The target is a pyridoxamine 5'-phosphate oxidase family protein from Pseudomonadota.

Target sequence: MAKLTSQALEAWNNHDERMVLTTTSQDNAPNSIWVICAKLINDDQFVIANNAFSKTLQNINLGSRGSLLYIAPERESYQVKGTLEYHTDGPIYDDMKIWLDPKFPGKGALVLNIEEVYYGAEQVV

Starting nanobody, numbered sequentially along the chain: QVQLVESGGGLVQAGDSLRLSCAASGRSIRNKEMGWFRQALGKEREFVAVITWFLDDTYYTDSVKGRFTISRDNAKNTVYLQMNSLKPEDTAVYYCARAAGYGINPRNPNGGYVYWGQGTQVTVSS

Structure prediction before any mutation:
Amino acid sequence: MAKLTSQALEAWNNHDERMVLTTTSQDNAPNSIWVICAKLINDDQFVIANNAFSKTLQNINLGSRGSLLYIAPERESYQVKGTLEYHTDGPIYDDMKIWLDPKFPGKGALVLNIEEVYYGAEQVV
Amino acid sequence: QVQLVESGGGLVQAGDSLRLSCAASGRSIRNKEMGWFRQALGKEREFVAVITWFLDDTYYTDSVKGRFTISRDNAKNTVYLQMNSLKPEDTAVYYCARAAGYGINPRNPNGGYVYWGQGTQVTVSS
Repeated sequence: MAKLTSQALEAWNNHDERMVLTTTSQDNAPNSIWVICAKLINDDQFVIANNAFSKTLQNINLGSRGSLLYIAPERESYQVKGTLEYHTDGPIYDDMKIWLDPKFPGKGALVLNIEEVYYGAEQVV
Repeated sequence: QVQLVESGGGLVQAGDSLRLSCAASGRSIRNKEMGWFRQALGKEREFVAVITWFLDDTYYTDSVKGRFTISRDNAKNTVYLQMNSLKPEDTAVYYCARAAGYGINPRNPNGGYVYWGQGTQVTVSS
């Protein structure tokens, strides 16, 4: 499991509110959604709250890998790619329900395990 | 690198007012969750006030409602805590904090706040 670089982490700590999560169907059709509620754990996993997944959840349940795109001011754009795990109970889900603002439904916790990190077009991890 | 520096603390009498400032550098506080927390001697750090990323909505711990006001000035990159009608129970080190993410529980000091100031002491004598 890979970790963010110092630069990617600093950008993460300062990212804009909306990020893009992309998954693919079994026919390789991409589906991109805006996500807001996410937390980085141990610099190697993102946990993204499922507040309103639809086709994204279908893709996850069929084994899609994931891509998370985030940006900090001054165009510091990062893409993180990796494997996805989805939890509706257990320790990861319970922890998400603690850090997530209770006004959000938090129907499940999507884990993105970091494998590759890109700064724009350059692979840095 | 974000740095937060609190100022405006001091020794005051019960009933007095103080205004704390938290000057941020390195990155803007615009549209970020910014909070004030406090830690009294021998106690755990507790939530005091937050100004949220969404519409600058504000929330306060019950014991300070009506007496404390959090605000921000984006042009000065500064967060304030106006503390009126101070009580001895308000004695603590006050910390400013800034969140990394969004949609976090703003009342949880251990949830999403990644940048913290050094703290400023407020002492309220009877």

All structures and binding effects described here were computed, and none was measured.

## Variant 1

The starting nanobody, the first template, received three mutations: lysine 32 to tyrosine in CDR1, and glycine 101 to aspartate and glycine 103 to tyrosine in CDR3. Lys32 had hydrogen-bonded to the backbone of target His15, Gly101 had grazed that histidine, and Gly103 had shared a backbone hydrogen bond with target Asp101.

The set was predicted to weaken binding greatly. No reliable binding pose emerged, perhaps because the glycine sites lacked room for side chains.

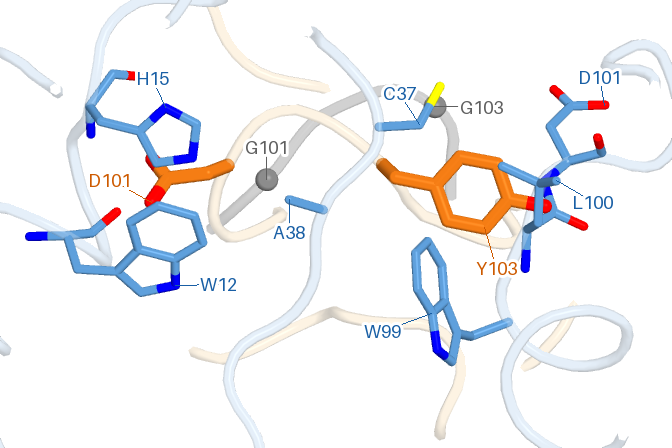
Glycine 103 to tyrosine and glycine 101 to aspartate, overlaid on the template's pose near target His15, Trp99 and Asp101, with old side chains gray, new ones orange and target residues blue. Only one of the repeated predictions is pictured each time, with dashes for its possible hydrogen bonds; the text follows the consensus of the predictions, so the two can differ.

## Variant 2

This variant changed glycine 103 to aspartate, valine 114 to phenylalanine and tyrosine 115 to phenylalanine, all in CDR3. Gly103 had bonded to the backbone of target Asp101. The other two had rested on target Asn13, with Tyr115 also hydrogen-bonding to Asn14.

These mutations were expected to hurt badly, and the pose was uncertain. A carboxylate at 103 may have been unwelcome beside the target's aspartate.

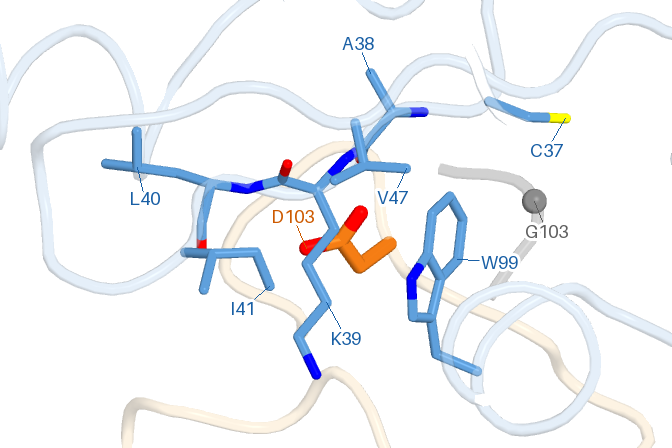
Glycine 103 to aspartate, overlaid on the template's pose, with target Ala38, Lys39 and Trp99.

## Variant 3

CDR3 took alanine 100 to asparagine, isoleucine 104 to phenylalanine and glycine 111 to serine. On the target, Ala100 had leaned on Asn13, Ile104 had only skimmed Trp99, Leu100 and Asp101, and Gly111's backbone had hydrogen-bonded to Lys39.

The combination was predicted to strengthen binding and became the template. Asn100 added hydrogen bonds to target Asn13 and, through backbone, His15. Phe104 settled against target Ala38, Lys39 and Trp99, while Ser111 kept the Lys39 bond and also touched Trp99. The ring probably filled a nonpolar patch that isoleucine had barely reached, though all three mutations added contacts.

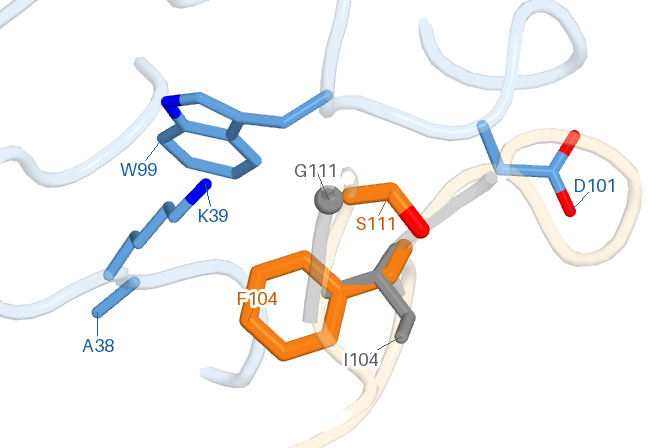
Isoleucine 104 to phenylalanine and glycine 111 to serine, with target Ala38, Lys39 and Trp99.

## Variant 4

Next came alanine 99 to serine, proline 106 to alanine and valine 114 to isoleucine in CDR3. Ala99 had made no lasting target contact, Pro106 had brushed target Asp101, and Val114 had sat against target Asn13.

The result was computed to be favorable, and all three were carried forward. Ile114 stayed on Asn13, while Ser99 and Ala106 had no stable contacts. Hydrogen bonds from the binder's Asn110 to target Lys39 and Tyr115 to target Asn14 disappeared, so the contacts did not explain the gain.

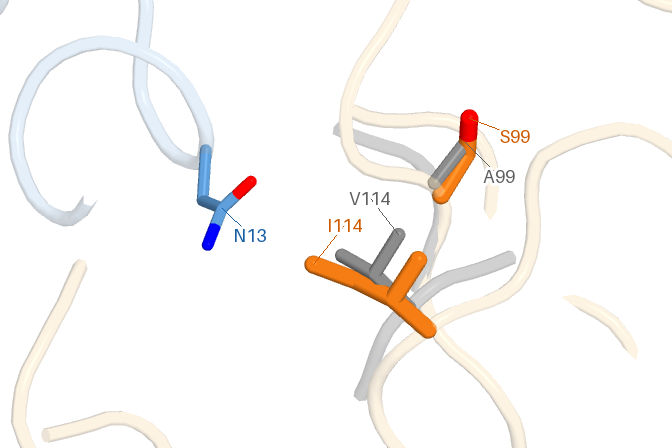
Valine 114 to isoleucine and alanine 99 to serine, with target Asn13.

## Variant 5

Two CDR3 neighbors changed, glycine 101 to phenylalanine and tyrosine 102 to histidine. Gly101 had hardly reached target His15, whereas Tyr102 had hydrogen-bonded to its backbone and lain across target His15, Asp16, Glu17 and Ile36.

The pair was predicted to diminish binding sharply. Phe101 met His15 and the binder's Ser111 gained a bond to target Trp99, but His102 only grazed Ile36. The smaller ring apparently could not replace tyrosine's broad contact.

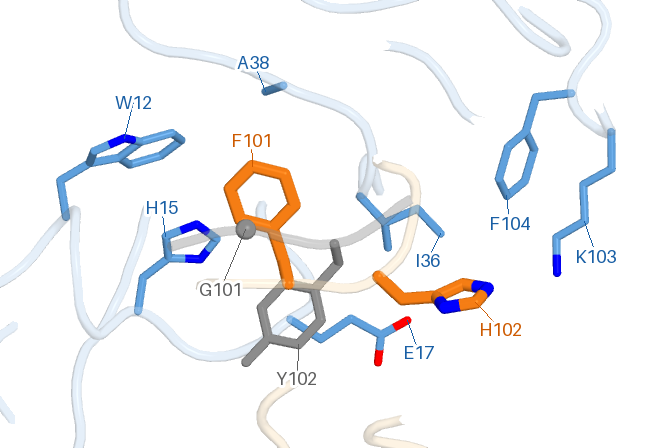
Tyrosine 102 to histidine and glycine 101 to phenylalanine, with target His15, Glu17 and Ile36.

## Variant 6

The mutations were asparagine 100 to glycine, phenylalanine 104 to methionine and tyrosine 115 to glutamate. Asn100 had bonded to target Asn13 and His15, Phe104 had covered target Ala38, Lys39 and Trp99, and Tyr115 had rested on Asn13.

This variant was expected to hurt binding. Gly100 retained only glancing contacts, Met104 lost Ala38, and Glu115 no longer held the target. Trp53 in the binder's CDR2 gained contact with target Ile36, seemingly too little to offset thinner packing at three sites.

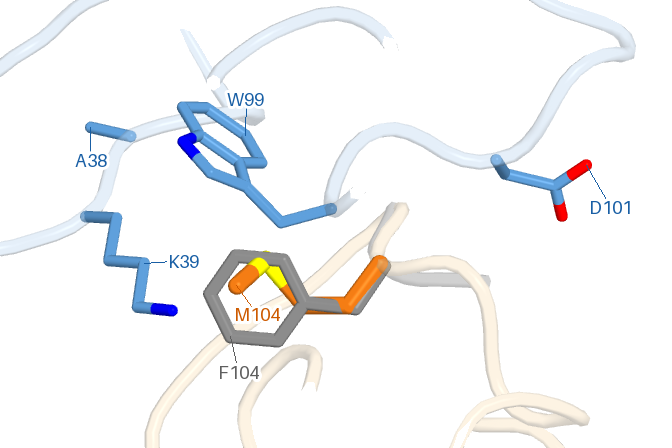
Phenylalanine 104 to methionine, with target Ala38, Lys39 and Trp99.

## Variant 7

Three polar groups were removed through lysine 32 to leucine, tyrosine 102 to phenylalanine and tyrosine 115 to phenylalanine. Lys32 had bonded to the backbone of target Asn14 and His15, Tyr102 to that of His15, and Tyr115 had lain against target Asn13.

A large weakening of binding was predicted. Both rings kept their packing, but the hydrogen bonds from 32 and 102 vanished, as did a salt bridge from the binder's Arg27 to target Glu10. This stretch of target backbone probably needed hydrogen-bond donors as well as shape.

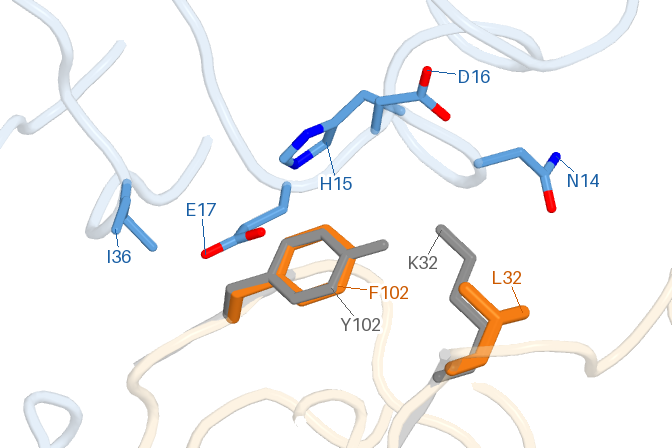
Tyrosine 102 to phenylalanine and lysine 32 to leucine, with target Asn14, His15 and Glu17.

## Variant 8

This variant combined arginine 27 to tyrosine in CDR1 with tyrosine 102 to valine and tyrosine 115 to tryptophan. Arg27 had formed salt bridges with target Glu10 and Glu76 and touched Asn14. Tyr102 had spanned the target's His15 loop, and Tyr115 had contacted target Asn13.

The trio was computed to be highly unfavorable, with no dependable pose. Losing both the charge pairing and the ring at 102 was a plausible cause.

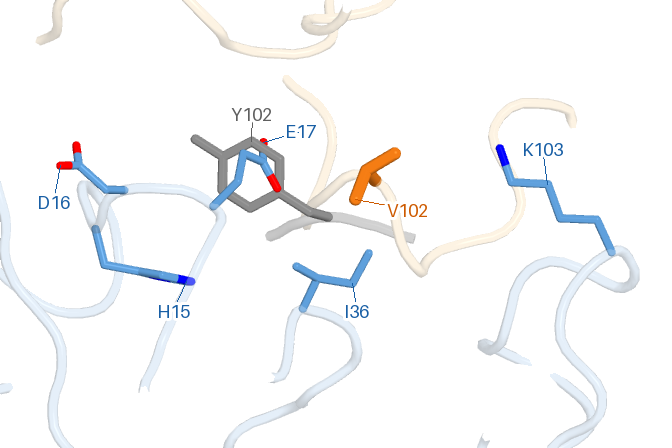
Tyrosine 102 to valine, with target His15, Asp16, Glu17 and Ile36.

## Variant 9

The same sites took arginine 27 to asparagine, tyrosine 102 to arginine and tyrosine 115 to glutamine. Their original partners included the two target glutamates, the His15 loop and Asn13, respectively.

Binding was predicted to diminish steeply, and no trustworthy pose was found. Asparagine could not form salt bridges, and flexible polar chains were probably poor substitutes for the two rings.

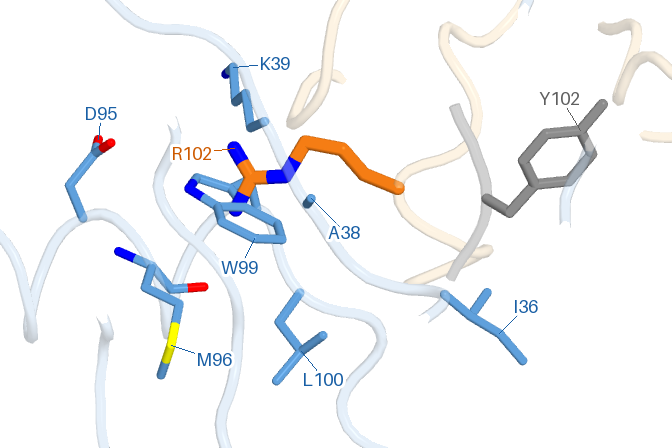
Tyrosine 102 to arginine, overlaid on the template's pose, with target Ile36, Asp95 and Trp99.

## Variant 10

CDR3 received glycine 103 to asparagine, phenylalanine 104 to leucine and serine 111 to threonine. Gly103 had paired with the backbone of target Asp101, while Phe104 and Ser111 had both contacted target Lys39 and Trp99.

The changes were expected to hurt severely and left the pose unresolved. Even a neutral side chain at 103 may have crowded the backbone pairing, although losing the neighboring ring could also have been responsible.

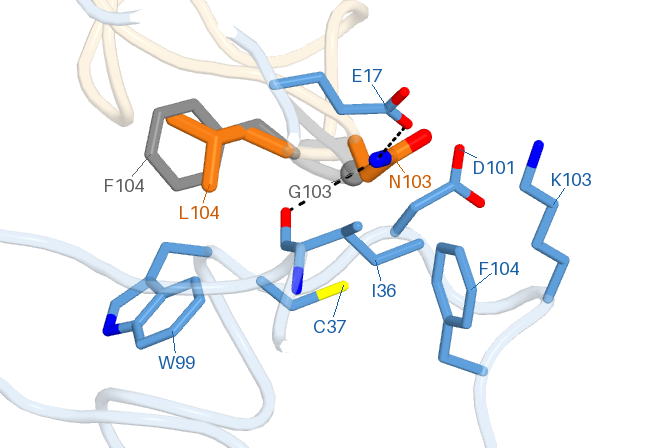
Glycine 103 to asparagine and phenylalanine 104 to leucine, with target Ile36, Trp99 and Asp101.

## Variant 11

Two aromatic residues were replaced, tyrosine 102 to aspartate and tyrosine 115 to asparagine. The first had bonded to target His15 and packed on Asp16, Glu17 and Ile36, and the second had leaned on target Asn13.

Together they were predicted to weaken binding drastically, yielding no credible pose. Besides removing the ring, aspartate likely brought negative charge close to two acidic target residues.

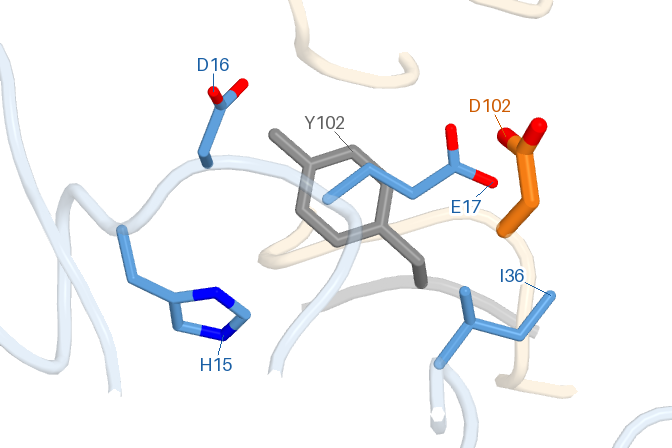
Tyrosine 102 to aspartate, with target His15, Asp16, Glu17 and Ile36.

## Variant 12

This variant carried lysine 32 to tyrosine, asparagine 100 to valine and asparagine 105 to serine. Lys32 and Asn100 had hydrogen-bonded along target residues 13 to 15. Asn105 had paired with the backbone of target Trp99 and touched Pro102.

The outcome was computed to be strongly unfavorable. Tyr32 bonded only to Asn14, Val100 packed on target Trp12 and Asn13 without hydrogen bonds, and Ser105 lost Pro102. The binder's Gln1 gained a bond to target Glu10, but its Tyr102 let go of His15 and its Phe104 of Ala38, suggesting that CDR3 had shifted.

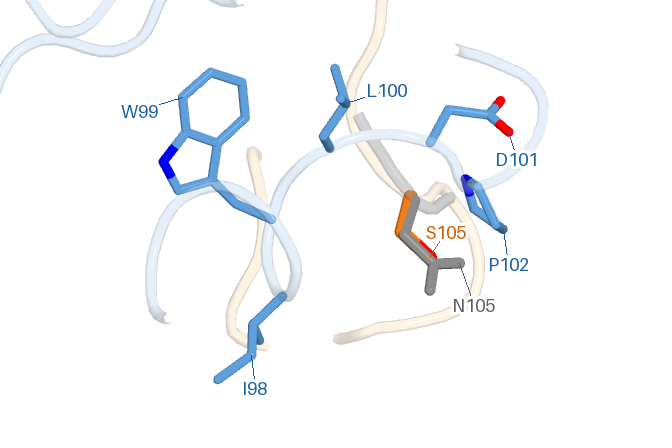
Asparagine 105 to serine, with target Trp99, Asp101 and Pro102.

## Variant 13

The mutations were glutamate 33 to glutamine in CDR1 and tyrosine 115 to phenylalanine. Glu33 had lacked any persistent target contact, and Tyr115 had packed against target Asn13.

The pair was predicted to boost binding and became the template. Phe115 stayed on Asn13, Gln33 made no lasting contact, and the binder's Ser111 traded its bond to target Lys39 for one to the Trp99 backbone. Removing a negative charge may have suited this acidic surface, but neither mutation was tested alone. The predicted losses in variants 2 and 7, which also had Phe115, probably came from their other mutations.

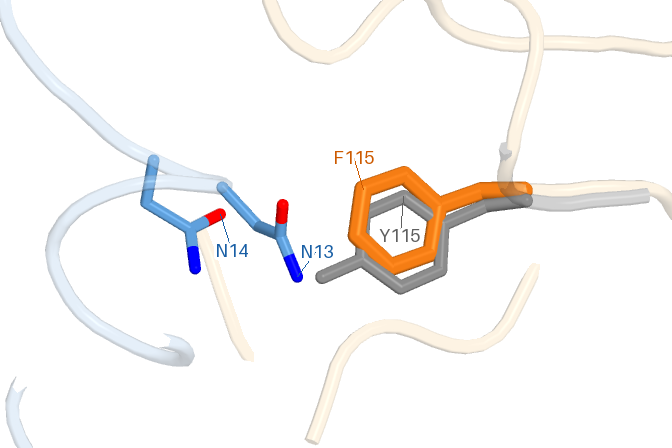
Tyrosine 115 to phenylalanine, with target Asn13 and Asn14.

## Variant 14

Two side chains were shortened, asparagine 100 to alanine and phenylalanine 104 to glycine. Asn100 had hydrogen-bonded to target Asn13, and Phe104 had lain on target Ala38, Lys39 and Trp99.

This was expected to hurt considerably, and no convincing pose remained. The starting nanobody had docked with Ala100, so emptying position 104 seemed the likelier cause.

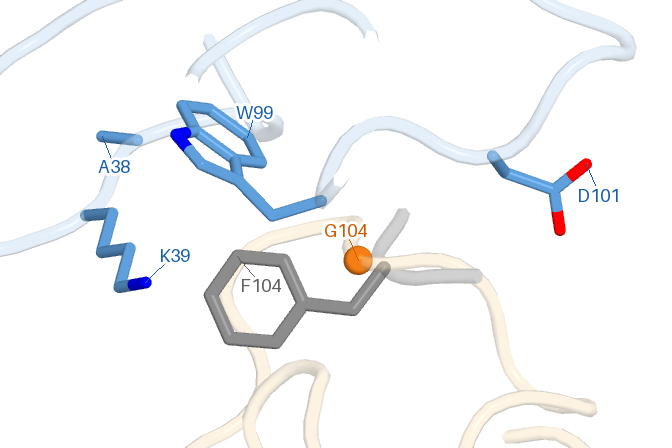
Phenylalanine 104 to glycine, with target Ala38, Lys39 and Trp99.

## Variant 15

Phenylalanine 54 to leucine in CDR2 accompanied glycine 103 to histidine. Phe54 had just brushed target Lys103, while Gly103 had bonded to the backbone of target Asp101.

The prediction was for much weaker binding, without a settled pose. All four replacements of Gly103 had now ended this way, suggesting a need for glycine's size or flexibility, though each came with other mutations.

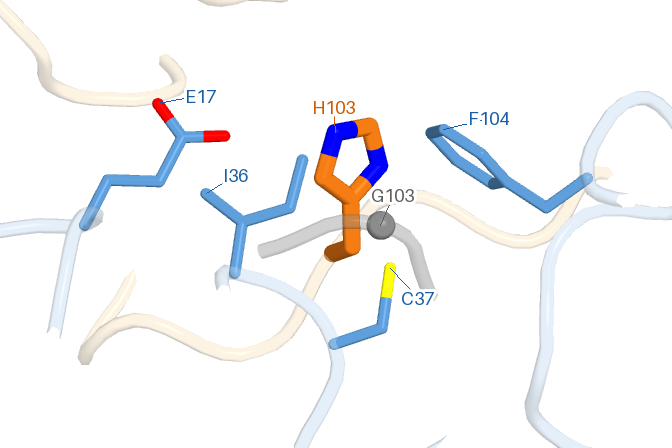
Glycine 103 to histidine, with target Glu17, Ile36 and Cys37.

## Variant 16

CDR3 took phenylalanine 104 to tryptophan and isoleucine 114 to glutamine. Phe104 had fitted against target Ala38, Lys39 and Trp99, and Ile114 against target Asn13.

Binding was predicted to diminish markedly. Trp104 lost Ala38 and Gln114 lost Asn13, while the binder's Lys32 and Ser111 gave up their bonds to target Asn14 and Trp99. The larger ring may have sat less deeply and displaced the loop.

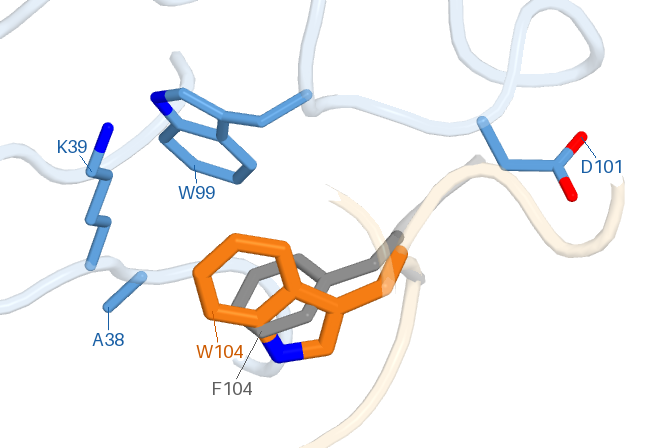
Phenylalanine 104 to tryptophan, with target Ala38, Lys39 and Trp99.

## Variant 17

This variant introduced asparagine 105 to tyrosine and serine 111 to asparagine. Both original residues had hydrogen-bonded to the backbone of target Trp99, and Asn105 had also touched target Pro102.

The pair was computed to be very unfavorable. Tyr105 kept its contacts and added target Asp101, but Asn111 lost the hydrogen bond, and the binder's Phe104 slipped off target Ala38. The added bulk possibly disturbed the fit around Trp99.

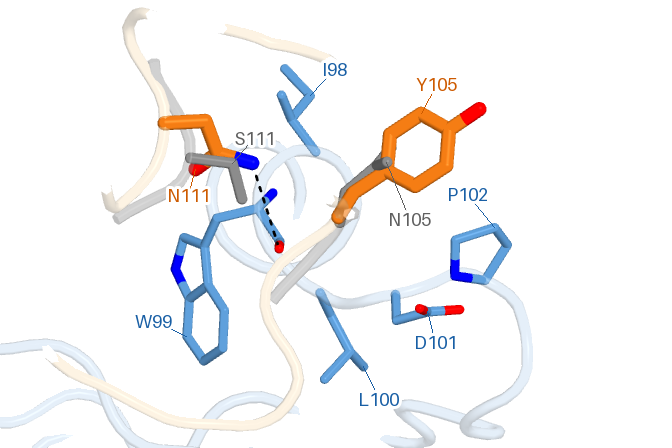
Asparagine 105 to tyrosine and serine 111 to asparagine, with target Trp99, Asp101 and Pro102.

## The best design

Variant 13 was the best overall, combining its mutations with those of variants 3 and 4. It had a confidently modelled interface and was predicted to bind far more strongly than the starting nanobody.

Final sequence: QVQLVESGGGLVQAGDSLRLSCAASGRSIRNKQMGWFRQALGKEREFVAVITWFLDDTYYTDSVKGRFTISRDNAKNTVYLQMNSLKPEDTAVYYCARSNGYGFNARNPNSGYIFWGQGTQVTVSS

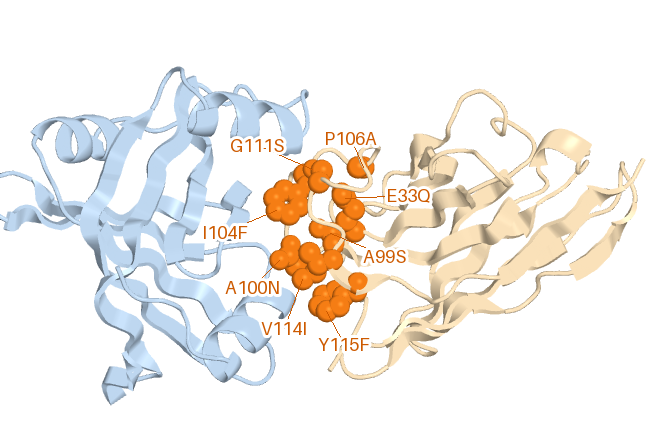
The final complex, with the target pale blue, the binder pale orange and side chains that differ from the start as orange spheres.

## What the predictions favor

Because mutations always came in groups, preferences at single positions are inferences. Around target residues 13 to 17, the predictions favor hydrogen-bonding side chains, supplied by the binder's Lys32, Arg98, Asn100 and Tyr102, with the last providing both a ring and a hydroxyl. They also favor a positive Arg27 facing target Glu10 and Glu76, nonpolar Ile114 and Phe115 on target Asn13, and Trp53 on target Glu17 and Ile36.

Around target Trp99, they favor a close fit. The binder's Gly103 and Asn105 pair with the target backbone, Phe104 reaches Ala38, Lys39 and Trp99, and a small Ser111 hydrogen-bonds alongside.

The predictions argue against any side chain at binder position 103, replacing Tyr102, making Phe104 larger or smaller, and putting polar residues at 114 or aliphatic polar ones at 115. They also discourage removing the positive charges at 27 and 32 or adding negative charge near the target's acidic residues.